# Reading an antibody interface with a DUF1491 family protein

The target is a DUF1491 family protein from Rhodobacterales: MNVRITTEFWISAYRKRLQLLEIPAFVVKKGDDTAGSILIKLNRLDGNAELFHRTLNENFDREWTLFSAASETEIDNTITQQLKFDADLWVLEVEDKNGRHLLDDKSLNA

The starting antibody Fv, numbered sequentially along each chain, is: VH: EVQLQQSGAELVKPGASVKLSCKASGYFFLFDAMHWVKQRPGRGLEWIGRIQLHNGKTKYNLKFKSKATLTVDKPSSTAYMQLSSLTSEDSAVYYCAREHSSDKRPFDYWGQGTTLTVSS VL: QAVVTQESALTTSPGETVTLTCRSSTGAITDKNIVNWVQEKPRHLFTGLIGGDNYRIPGVPARFSGSLIGNKAALTITGAQTEDEAIYFCALLTKKQIVFGGGTKLTVL

This is the structural model for those sequences.
């Protein structure tokens, strides 16, 4: 976990990286600017999607982890359920047929 | 309303094993992790371990690695801790505590505790 | 190995500001550490107050705040109330484990 950046700043930096590769990304739900949790939905544009969240690894460092890969409908239902219980949650949708979500870049673990 | 309902008090003999449960309700269980904590009178709180609920990945306090096994049953939204080779030192109150989907909210909600008494 | 130390007891009055501290035997607590604060009320009623990055957990009154003071983590209650009488634990996340402090009994008279 990295204390030096806010959630809003992270979101801005992530979207900028995607923009440079011309990968569309949309804020579906704005959460808490300082410390909100983030879900990244990767829409494969074929009826399937992947949902990513940040967790703590075995060294208590933050890393992006695939929560689920399923139909877009199932992923959307999961997101809707979480939003009922977490008003601080950010949700972003990234659209790429080739699955380029960029979250395997360790610099985005911060 | 988030609730963590723990199983009832246990009275067990030395050398036995026991499996404690923590049933979650009122939220989407699988985005979270669950921590387990031991409390003995006058000895404060000891962290036992953590399980990431959607994938079952665990991390243990080294002190408890051969004592505790953390598991999850996803359909029932229930986390479990099995304690093995019980001794009187294992007599304590055991809690589950929620870590909500990020490291910013470890221990935000706690169960009511399960009292374990190990007696011959 | 790490021992996390808190004041055993503190007494304050309604309306006063009180600060509880949390220090590590292995070194300074800095902004690279994760410290959490938890409240225990009678009958083993535990609730989280402050998470990582001094994040106030939703539902926690605004009078509770976390900070770093010198080499220590601190929990400040600005304008203490009688219902704040409780035991307060800090928890320090290390690479190997999570270490709880011994707890501070706060009395509000």
């Amino acid at each position: 976990m990295n204390v030096r950046i806010t959630t809003e700043f992270w979101i801005s930096a992530y979207r900028k990286r995607l923009q440079l590769l011309e990968i569309p990304a949309f804020v579906v739900k704005k959460g808490d600017d300082t410390a909100g949790s983030i879900l990244i939905k990767l829409n494969r544009l074929d009826g399937n999607a992947e949902l990513f969240h940040r967790t703590l690894n075995e060294n208590f460092d933050r890393e992006w982890t695939l929560f689920s890969a399923a139909s877009e409908t199932e992923i959307d239902n999961t997101i809707t359920q979480q939003l009922k219980f977490d008003a601080d949650l950010w949700v972003l949708e990234v659209e790429d047929k080739n699955g380029r979500h960029l979250l395997d870049d360790k610099s985005l673990n911060a | 309303e988030v609730q963590l309902q723990q199983s009832g008090a246990e009275l067990v003999k030395p050398g036995a094993s026991v499996k404690l449960s923590c049933k979650a309700s009122g939220y989407f269980f699988l985005f979270d992790a669950m921590h387990w904590v031991k409390q003995r009178p006058g000895r404060g709180l000891e962290w036992i371990g953590r399980i990431q609920l959607h994938n079952g990945k665990t991390k243990y306090n080294l002190k408890f690695k051969s004592k505790a096994t953390l598991t999850v049953d996803k359909p029932s939204s229930t986390a479990y801790m099995q304690l093995s080779s019980l001794t009187s030192e294992d007599s304590a109150v055991y809690y589950c505590a929620r870590e909500h989907s990020s490291d910013k909210r470890p221990f935000d909600y706690w169960g009511q505790g399960t009292t374990l008494t190990v007696s011959s | 190995q790490a021992v996390v130390t808190q004041e055993s007891a503190l007494t304050t009055s309604p309306g006063e500001t009180v600060t509880l501290t949390c220090r590590s035997s292995t070194g300074a607590i800095t902004d690279k550490n994760i410290v959490n604060w938890v409240q225990e009320k009678p009958r083993h009623l535990f609730t989280g107050l402050i998470g990582g990055d001094n994040y106030r957990i939703p539902g926690v009154p605004a009078r509770f705040s976390g900070s770093l003071i010198g080499n220590k983590a601190a929990l400040t209650i600005t304008g203490a109330q009688t219902e704040d009488e409780a035991i307060y634990f800090c928890a320090l996340l290390t690479k190997k484990q999570i270490v709880f402090g011994g707890g501070t009994k706060l009395t509000v008279l």

Every structure and verdict here comes from computational prediction, and no affinity has been measured.

## 1. VH p.Tyr27Met

The replacement VH p.Tyr27Met leaves computed binding essentially unchanged. Either side chain at this CDR-H1 position only grazes target Phe85, which suggests that the ring contributes little. The starting design remains the parent sequence, the best so far, on which each new variant is built.

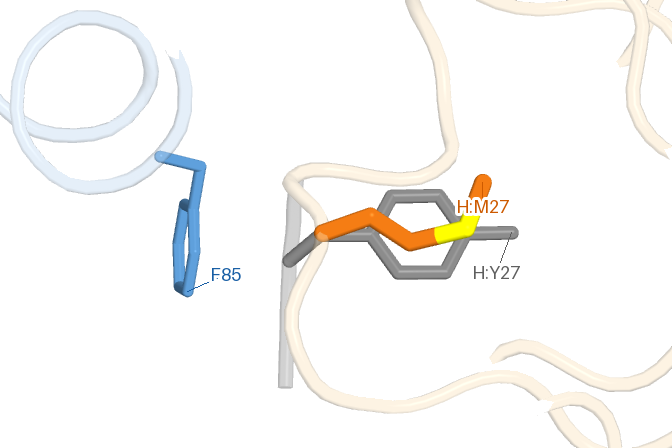
VH p.Tyr27Met beside target Phe85, with the old side chain gray, the new one orange and the target blue. Dashes in these pictures mark polar contacts in a single prediction; a bond that most other predictions lack is treated as absent in the text.

## 2. VH p.Phe31His

With VH p.Phe31His, computed binding goes down sharply. In CDR-H1, Phe31 rests against target Leu39, Leu51, His53, Phe67, Thr78 and Gln82. Histidine keeps only His53, to which it also hydrogen-bonds. That bond apparently cannot repay the loss of a nonpolar ring covering a largely hydrophobic patch.

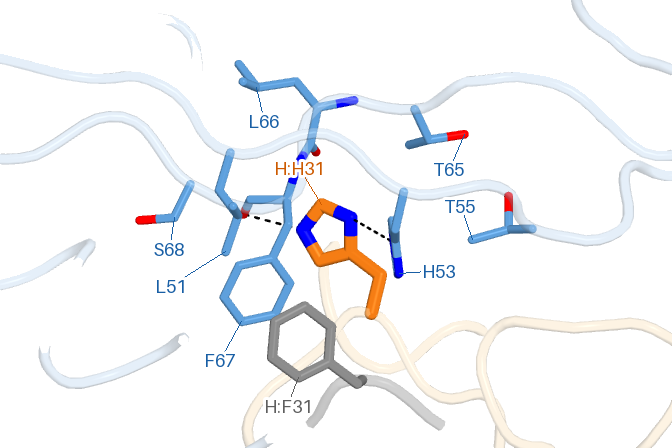
VH p.Phe31His among target residues including Leu51, His53 and Phe67.

## 3. VH p.Leu30Phe and VL p.Lys95Arg

Together, VH p.Leu30Phe and VL p.Lys95Arg are expected to reduce affinity greatly. VH Phe30 adds target Thr78 to the existing Phe67 contact, and Arg95 in CDR-L3 gains a salt bridge to target Asp61. However, VH Phe28 loses Phe67 and Thr78, and VH Arg105 loses its bridge to target Asp86. The neighboring CDR-H1 rings may compete for one surface, although neither replacement is tested alone.

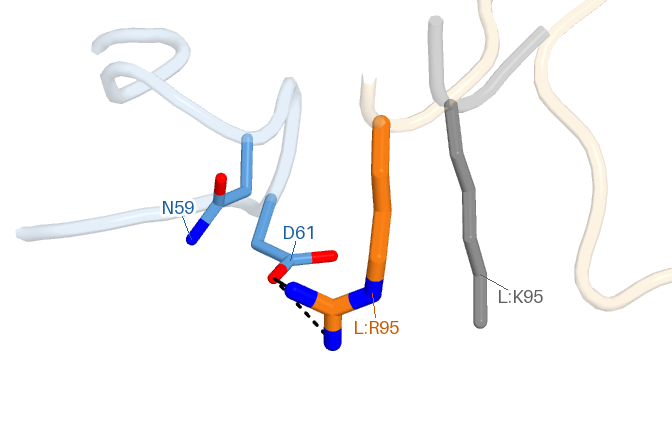
VL p.Lys95Arg with target Asn59 and Asp61.

## 4. VL p.Ile34Leu

Computed binding goes down with VL p.Ile34Leu. This CDR-L1 residue merely trades a faint contact with target Phe60 for one with Leu56. The cost may be indirect: VH Lys104 ends up near the similarly charged target Arg4, and polar links to target Asp86 and Asp88 disappear.

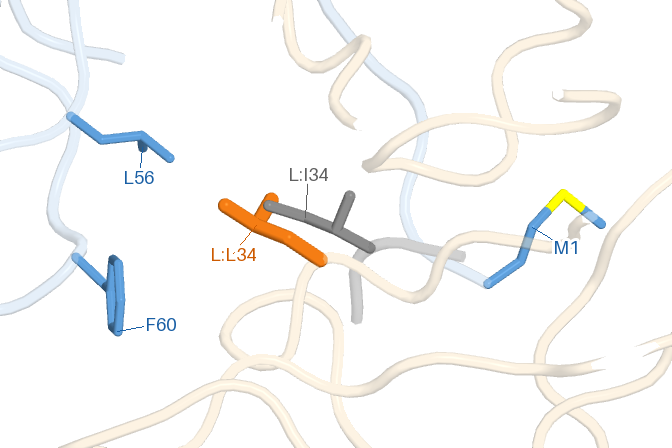
VL p.Ile34Leu near target Met1, Leu56 and Phe60.

## 5. VH p.Glu99Ile and VL p.Asp53Tyr

Combining VH p.Glu99Ile with VL p.Asp53Tyr is expected to reduce affinity severely. In the parent sequence, Glu99 in CDR-H3 brushes target Leu56, while Asp53 in CDR-L2 has no consistent partner. The variant cannot be placed reliably on the target, so contacts do not explain the cost of exchanging these acids for more hydrophobic residues.

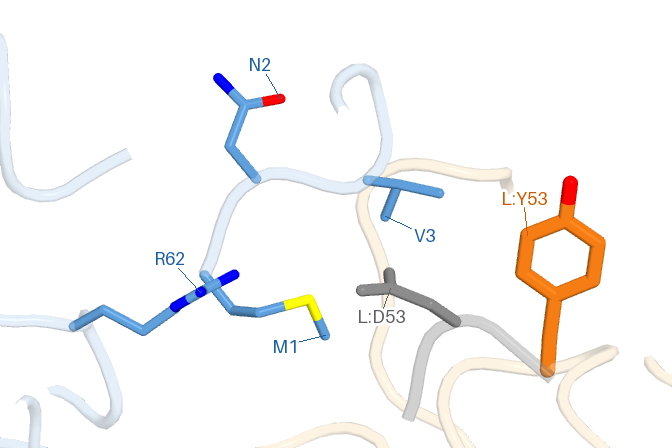
VL p.Asp53Tyr, overlaid on the parent's pose, with target Met1, Asn2, Val3 and Arg62.

## 6. VH p.Gly26Phe

VH p.Gly26Phe sends computed binding far down. Gly26 in CDR-H1 scarcely reaches target Phe85, and the variant has no dependable bound structure. The loop may need glycine's small size or backbone freedom, but no contact establishes this.

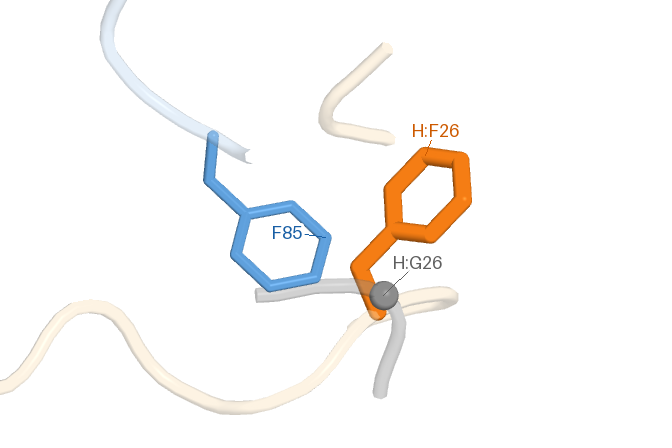
VH p.Gly26Phe next to target Phe85.

## 7. VH p.Leu30Lys and VH p.Asp103Tyr

The pair VH p.Leu30Lys and VH p.Asp103Tyr is expected to reduce affinity. Tyr103 in CDR-H3 retains target Leu56 and Arg62 and adds Arg54, but offers these arginines no negative charge. Meanwhile CDR-H1 loosens: Lys30 nearly leaves target Phe67, VH Phe28 loses its packing, and VH Phe31 loses target Leu39. Either replacement could be responsible.

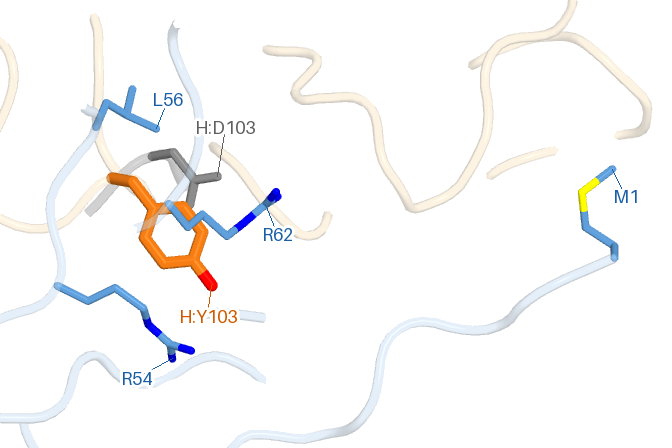
VH p.Asp103Tyr with target Met1, Arg54, Leu56 and Arg62.

## 8. VL p.Asp53Glu

After VL p.Asp53Glu, computed binding goes down. The aspartate has no stable target contact, whereas the longer glutamate forms salt bridges with target Arg4 and Arg62. These contacts look favorable and do not explain the outcome. In general, an exposed salt bridge need not repay the cost of desolvating and immobilizing its partners.

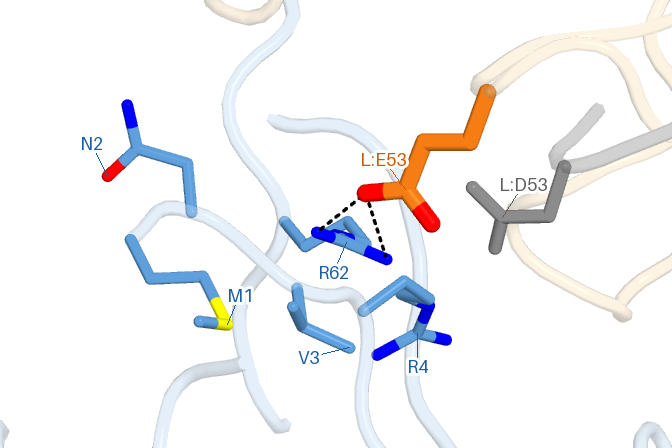
VL p.Asp53Glu with target residues including Arg4 and Arg62.

## 9. VH p.His54Glu and VH p.Asp103Ile

A variant carrying VH p.His54Glu and VH p.Asp103Ile shows a large fall in computed binding. In the parent sequence, His54 of CDR-H2 hydrogen-bonds to target His53 and lies against Phe67, while VH Asp103 meets target Leu56 and Arg62. Both sites change in charge and shape, and the resulting complex is too uncertain to show which contacts survive.

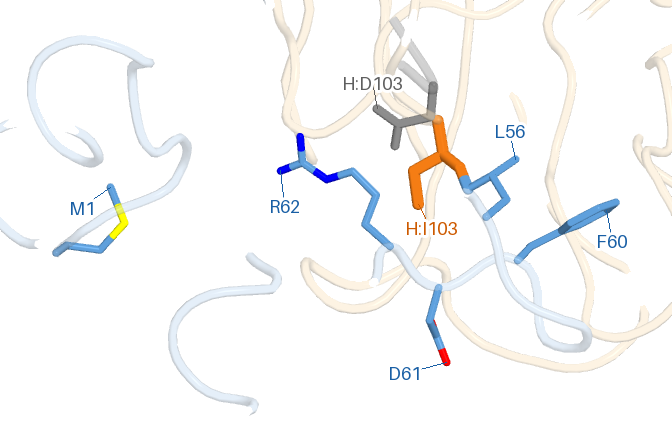
VH p.Asp103Ile with target residues including Leu56, Phe60 and Arg62.

## 10. VH p.Asp103Ile

Alone, VH p.Asp103Ile is expected to reduce affinity. Isoleucine still touches target Leu56 and Arg62, but the negative charge beside that arginine is gone, as is the hydrogen bond from VH Arg50 to the Leu56 backbone. The loss is milder than in variant 9, implying that VH p.His54Glu does additional harm there.

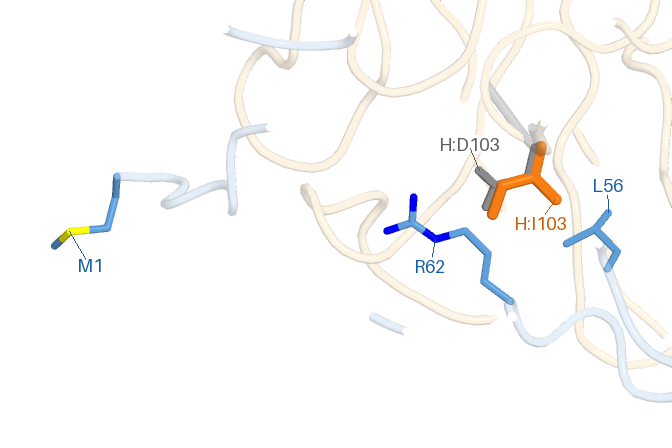
VH p.Asp103Ile beside target Met1, Leu56 and Arg62.

## 11. VH p.Gly26Asp, VH p.Ser101Ile and VL p.Asp53Ser

When VH p.Gly26Asp, VH p.Ser101Ile and VL p.Asp53Ser are combined, computed binding goes down steeply. Of the original residues, only Ser101 in CDR-H3 has a firm contact, a hydrogen bond to target Ser37, and isoleucine's side chain cannot make such bonds. Without a trustworthy model of the complex, the loss cannot be assigned to any one replacement.

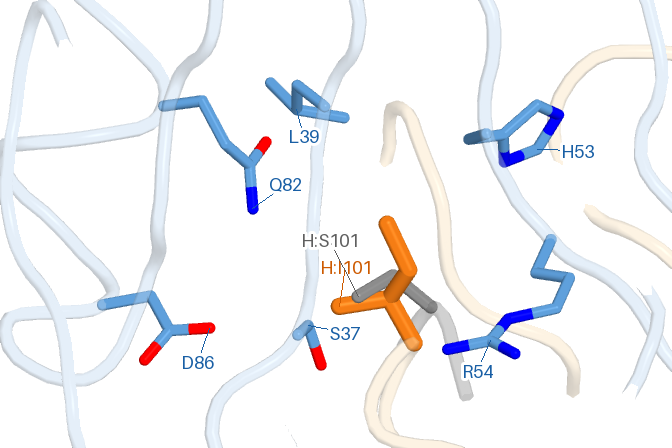
VH p.Ser101Ile among target residues including Ser37, Leu39 and Asp86.

## 12. VH p.Phe28Met, VH p.Asp103Asn and VL p.Asp53Phe

The set VH p.Phe28Met, VH p.Asp103Asn and VL p.Asp53Phe is expected to reduce affinity. VH residue 28 shifts from target Phe67 and Thr78 to the helical Gln81, Gln82 and Phe85. Neutral VH Asn103 keeps target Arg62 but loses Leu56, and VL Phe53 finds target Val3. Lost charge at VH 103 is a plausible cause, consistent with variants 7, 9 and 10, though not isolated here.

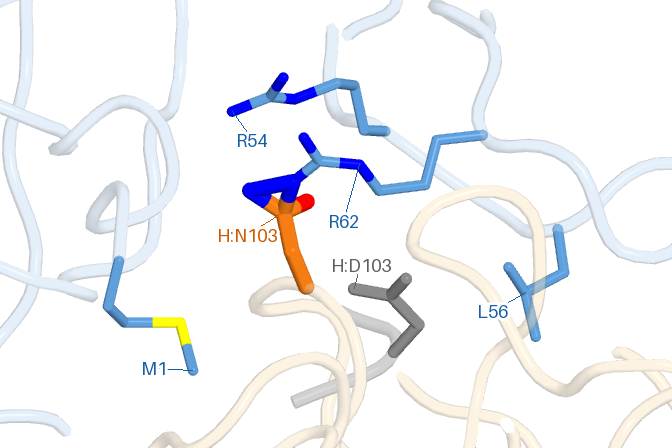
VH p.Asp103Asn with target Met1, Arg54, Leu56 and Arg62.

## 13. VH p.Phe31Thr

VH p.Phe31Thr is expected to reduce affinity drastically. No convincing bound arrangement emerges, but threonine is presumably too small and polar to cover the target patch around Leu39, Leu51 and Phe67. Read alongside the histidine variant, this points to a need for a large hydrophobic side chain.

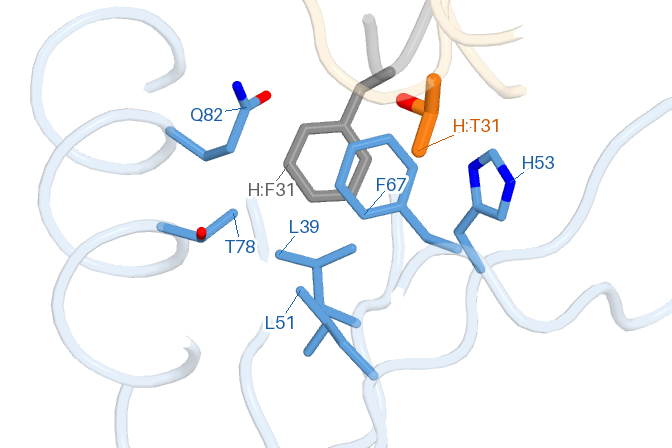
VH p.Phe31Thr with target Leu39, Leu51, His53, Phe67, Thr78 and Gln82.

## 14. VH p.Asp103Glu, VH p.Arg105Pro and VH p.Pro106Asn

With VH p.Asp103Glu, VH p.Arg105Pro and VH p.Pro106Asn, computed binding goes up, and this variant becomes the parent sequence. Where Asp103 simply lies against target Leu56 and Arg62, the longer Glu103 forms salt bridges to Arg54 and Arg62 and touches Ala35. Pro105 gives up arginine's bridges to target Asp86 and Asp88 and settles against Leu56. VH residue 106 has no lasting contact before or after.

Moving the proline may reshape CDR-H3 so that acid meets base and a nonpolar ring meets leucine. The credit belongs to the replacements as a group.

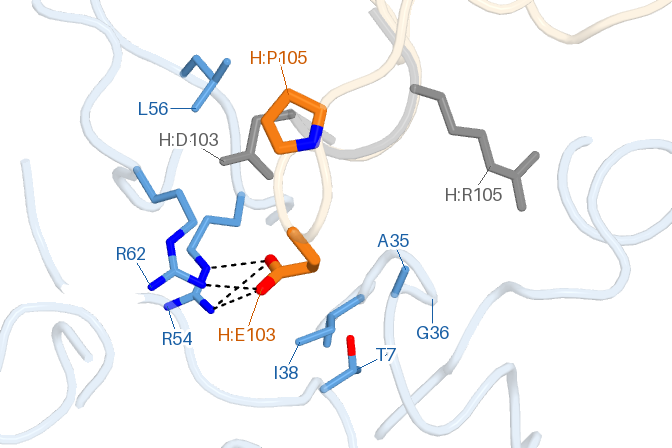
VH p.Asp103Glu and p.Arg105Pro, with the old binder overlaid on the new pose, near target Ala35, Arg54, Leu56 and Arg62.

## 15. VH p.Leu30Glu and VL p.Leu93Phe

Adding VH p.Leu30Glu and VL p.Leu93Phe is expected to enhance affinity, and both enter the parent sequence. In CDR-L3, Leu93 by now only skims target Met1, whereas Phe93 nestles against target Leu56 and Phe60. VH Glu30 maintains leucine's contact with target Phe67. Better hydrophobic filling by the new ring is an attractive explanation, but the two effects are not separated.

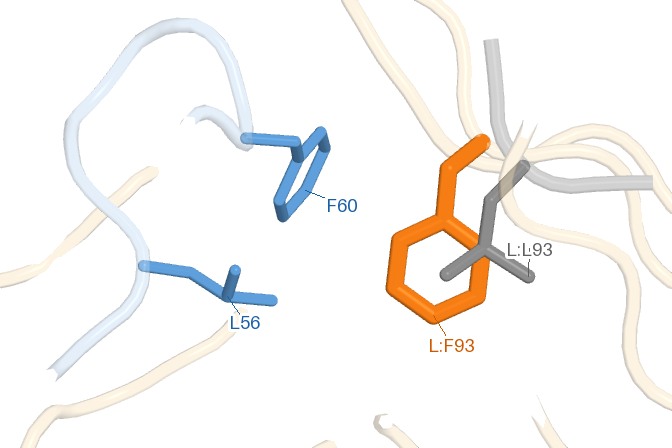
VL p.Leu93Phe with target Leu56 and Phe60.

## 16. VL p.Thr94Phe

Computed binding holds about level with VL p.Thr94Phe, which is not carried forward. Threonine and phenylalanine alike make only glancing contact with target Phe60. At this CDR-L3 position, the extra bulk apparently finds nothing to fill.

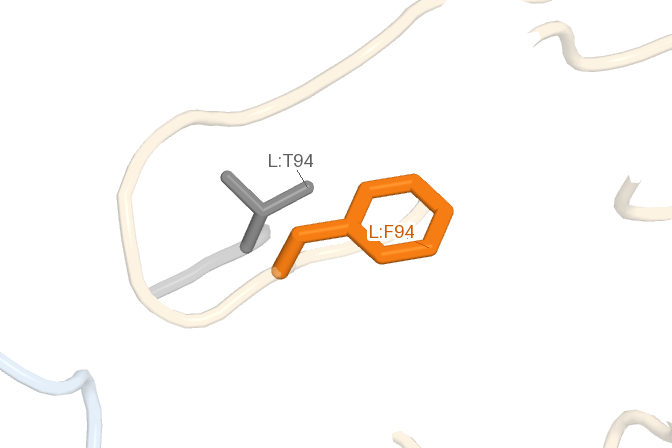
VL p.Thr94Phe, with no target residue near enough to draw.

## 17. VH p.Ser101Asn

Computed binding goes up with VH p.Ser101Asn, which joins the parent sequence. In the altered CDR-H3, serine is only marginally in reach of target Ala35 and Ser37. Asparagine hydrogen-bonds to the Ala35 backbone, and neighboring VH Ser102 gains a backbone hydrogen bond with target Arg62. The longer polar side chain probably spans a gap that serine bridges poorly.

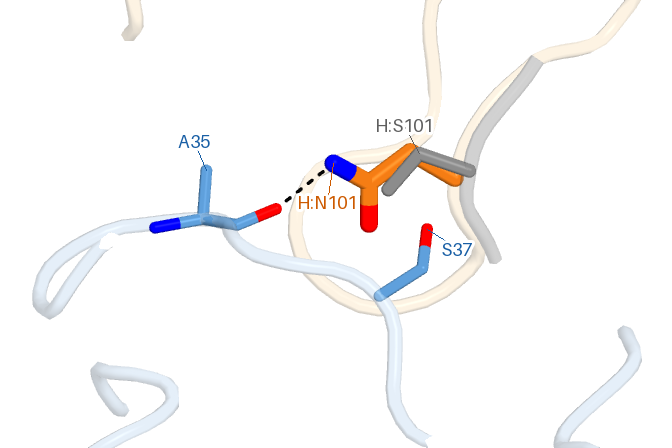
VH p.Ser101Asn with target Ala35 and Ser37.

## 18. VH p.Gly26Val, VL p.Gly52Ser and VL p.Tyr55Arg

Jointly, VH p.Gly26Val, VL p.Gly52Ser and VL p.Tyr55Arg are expected to reduce affinity greatly, so the parent sequence stands. In CDR-L2, Ser52 gains a hydrogen bond to target Arg4, and Arg55 exchanges contact with target Thr34 for a salt bridge to Asp88. VH Val26, like glycine, hardly meets target Phe85.

Elsewhere, VH Phe28 leaves target Gln82, and VH His54 and Ser102 lose their hydrogen bonds with target His53 and Arg62, respectively. Every variant replacing VH Gly26 fares badly, which suggests a backbone constraint, though only variant 6 isolates that position.

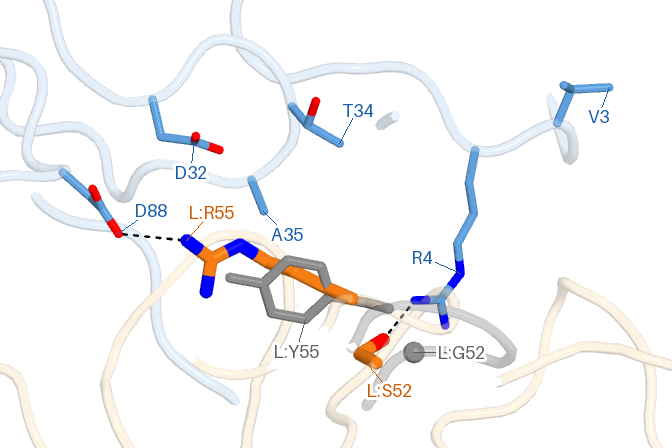
VL p.Tyr55Arg and p.Gly52Ser with target residues including Arg4, Thr34, Ala35 and Asp88.

## What the target wants from a binder

The best design is variant 17, with computed binding far above that of the start. It carries VH p.Leu30Glu, p.Ser101Asn, p.Asp103Glu, p.Arg105Pro and p.Pro106Asn, together with VL p.Leu93Phe.

Its sequence is: VH: EVQLQQSGAELVKPGASVKLSCKASGYFFEFDAMHWVKQRPGRGLEWIGRIQLHNGKTKYNLKFKSKATLTVDKPSSTAYMQLSSLTSEDSAVYYCAREHNSEKPNFDYWGQGTTLTVSS VL: QAVVTQESALTTSPGETVTLTCRSSTGAITDKNIVNWVQEKPRHLFTGLIGGDNYRIPGVPARFSGSLIGNKAALTITGAQTEDEAIYFCALFTKKQIVFGGGTKLTVL

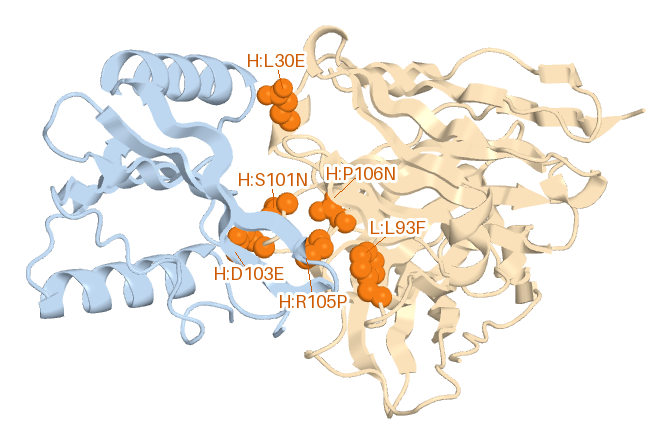
The final complex, with the target pale blue, the binder pale orange and side chains that differ from the start as orange spheres.

The predictions favor hydrophobic cover on two target surfaces. The patch around Leu39, Leu51 and Phe67 prefers phenylalanine at VH 31, with VH His54 alongside to hydrogen-bond to target His53. Around target Leu56 and Phe60, the best design places VH Trp47 and Pro105 and VL Phe93 and Ile98, although their individual contributions are untested.

In CDR-H3, the predictions favor an acid at VH 103 facing target Arg54 and Arg62, with glutamate preferred in the company of VH Pro105 and Asn106. In that loop, asparagine at VH 101 suits the backbone of target Ala35. VH Arg50, Lys59 and Lys104 supply further modelled hydrogen bonds to the target backbone. VL Asp53, which ultimately pairs with target Arg4, is also worth keeping, since every variant replacing it has lower computed binding.

The predictions argue against a smaller or polar residue at VH 31, a neutral one at VH 103, glutamate at VH 54, leucine at VL 34 and the loss of glycine at VH 26. They also favor judging each new salt bridge or aromatic contact by the whole interface, because several variants gain one and still lose predicted affinity.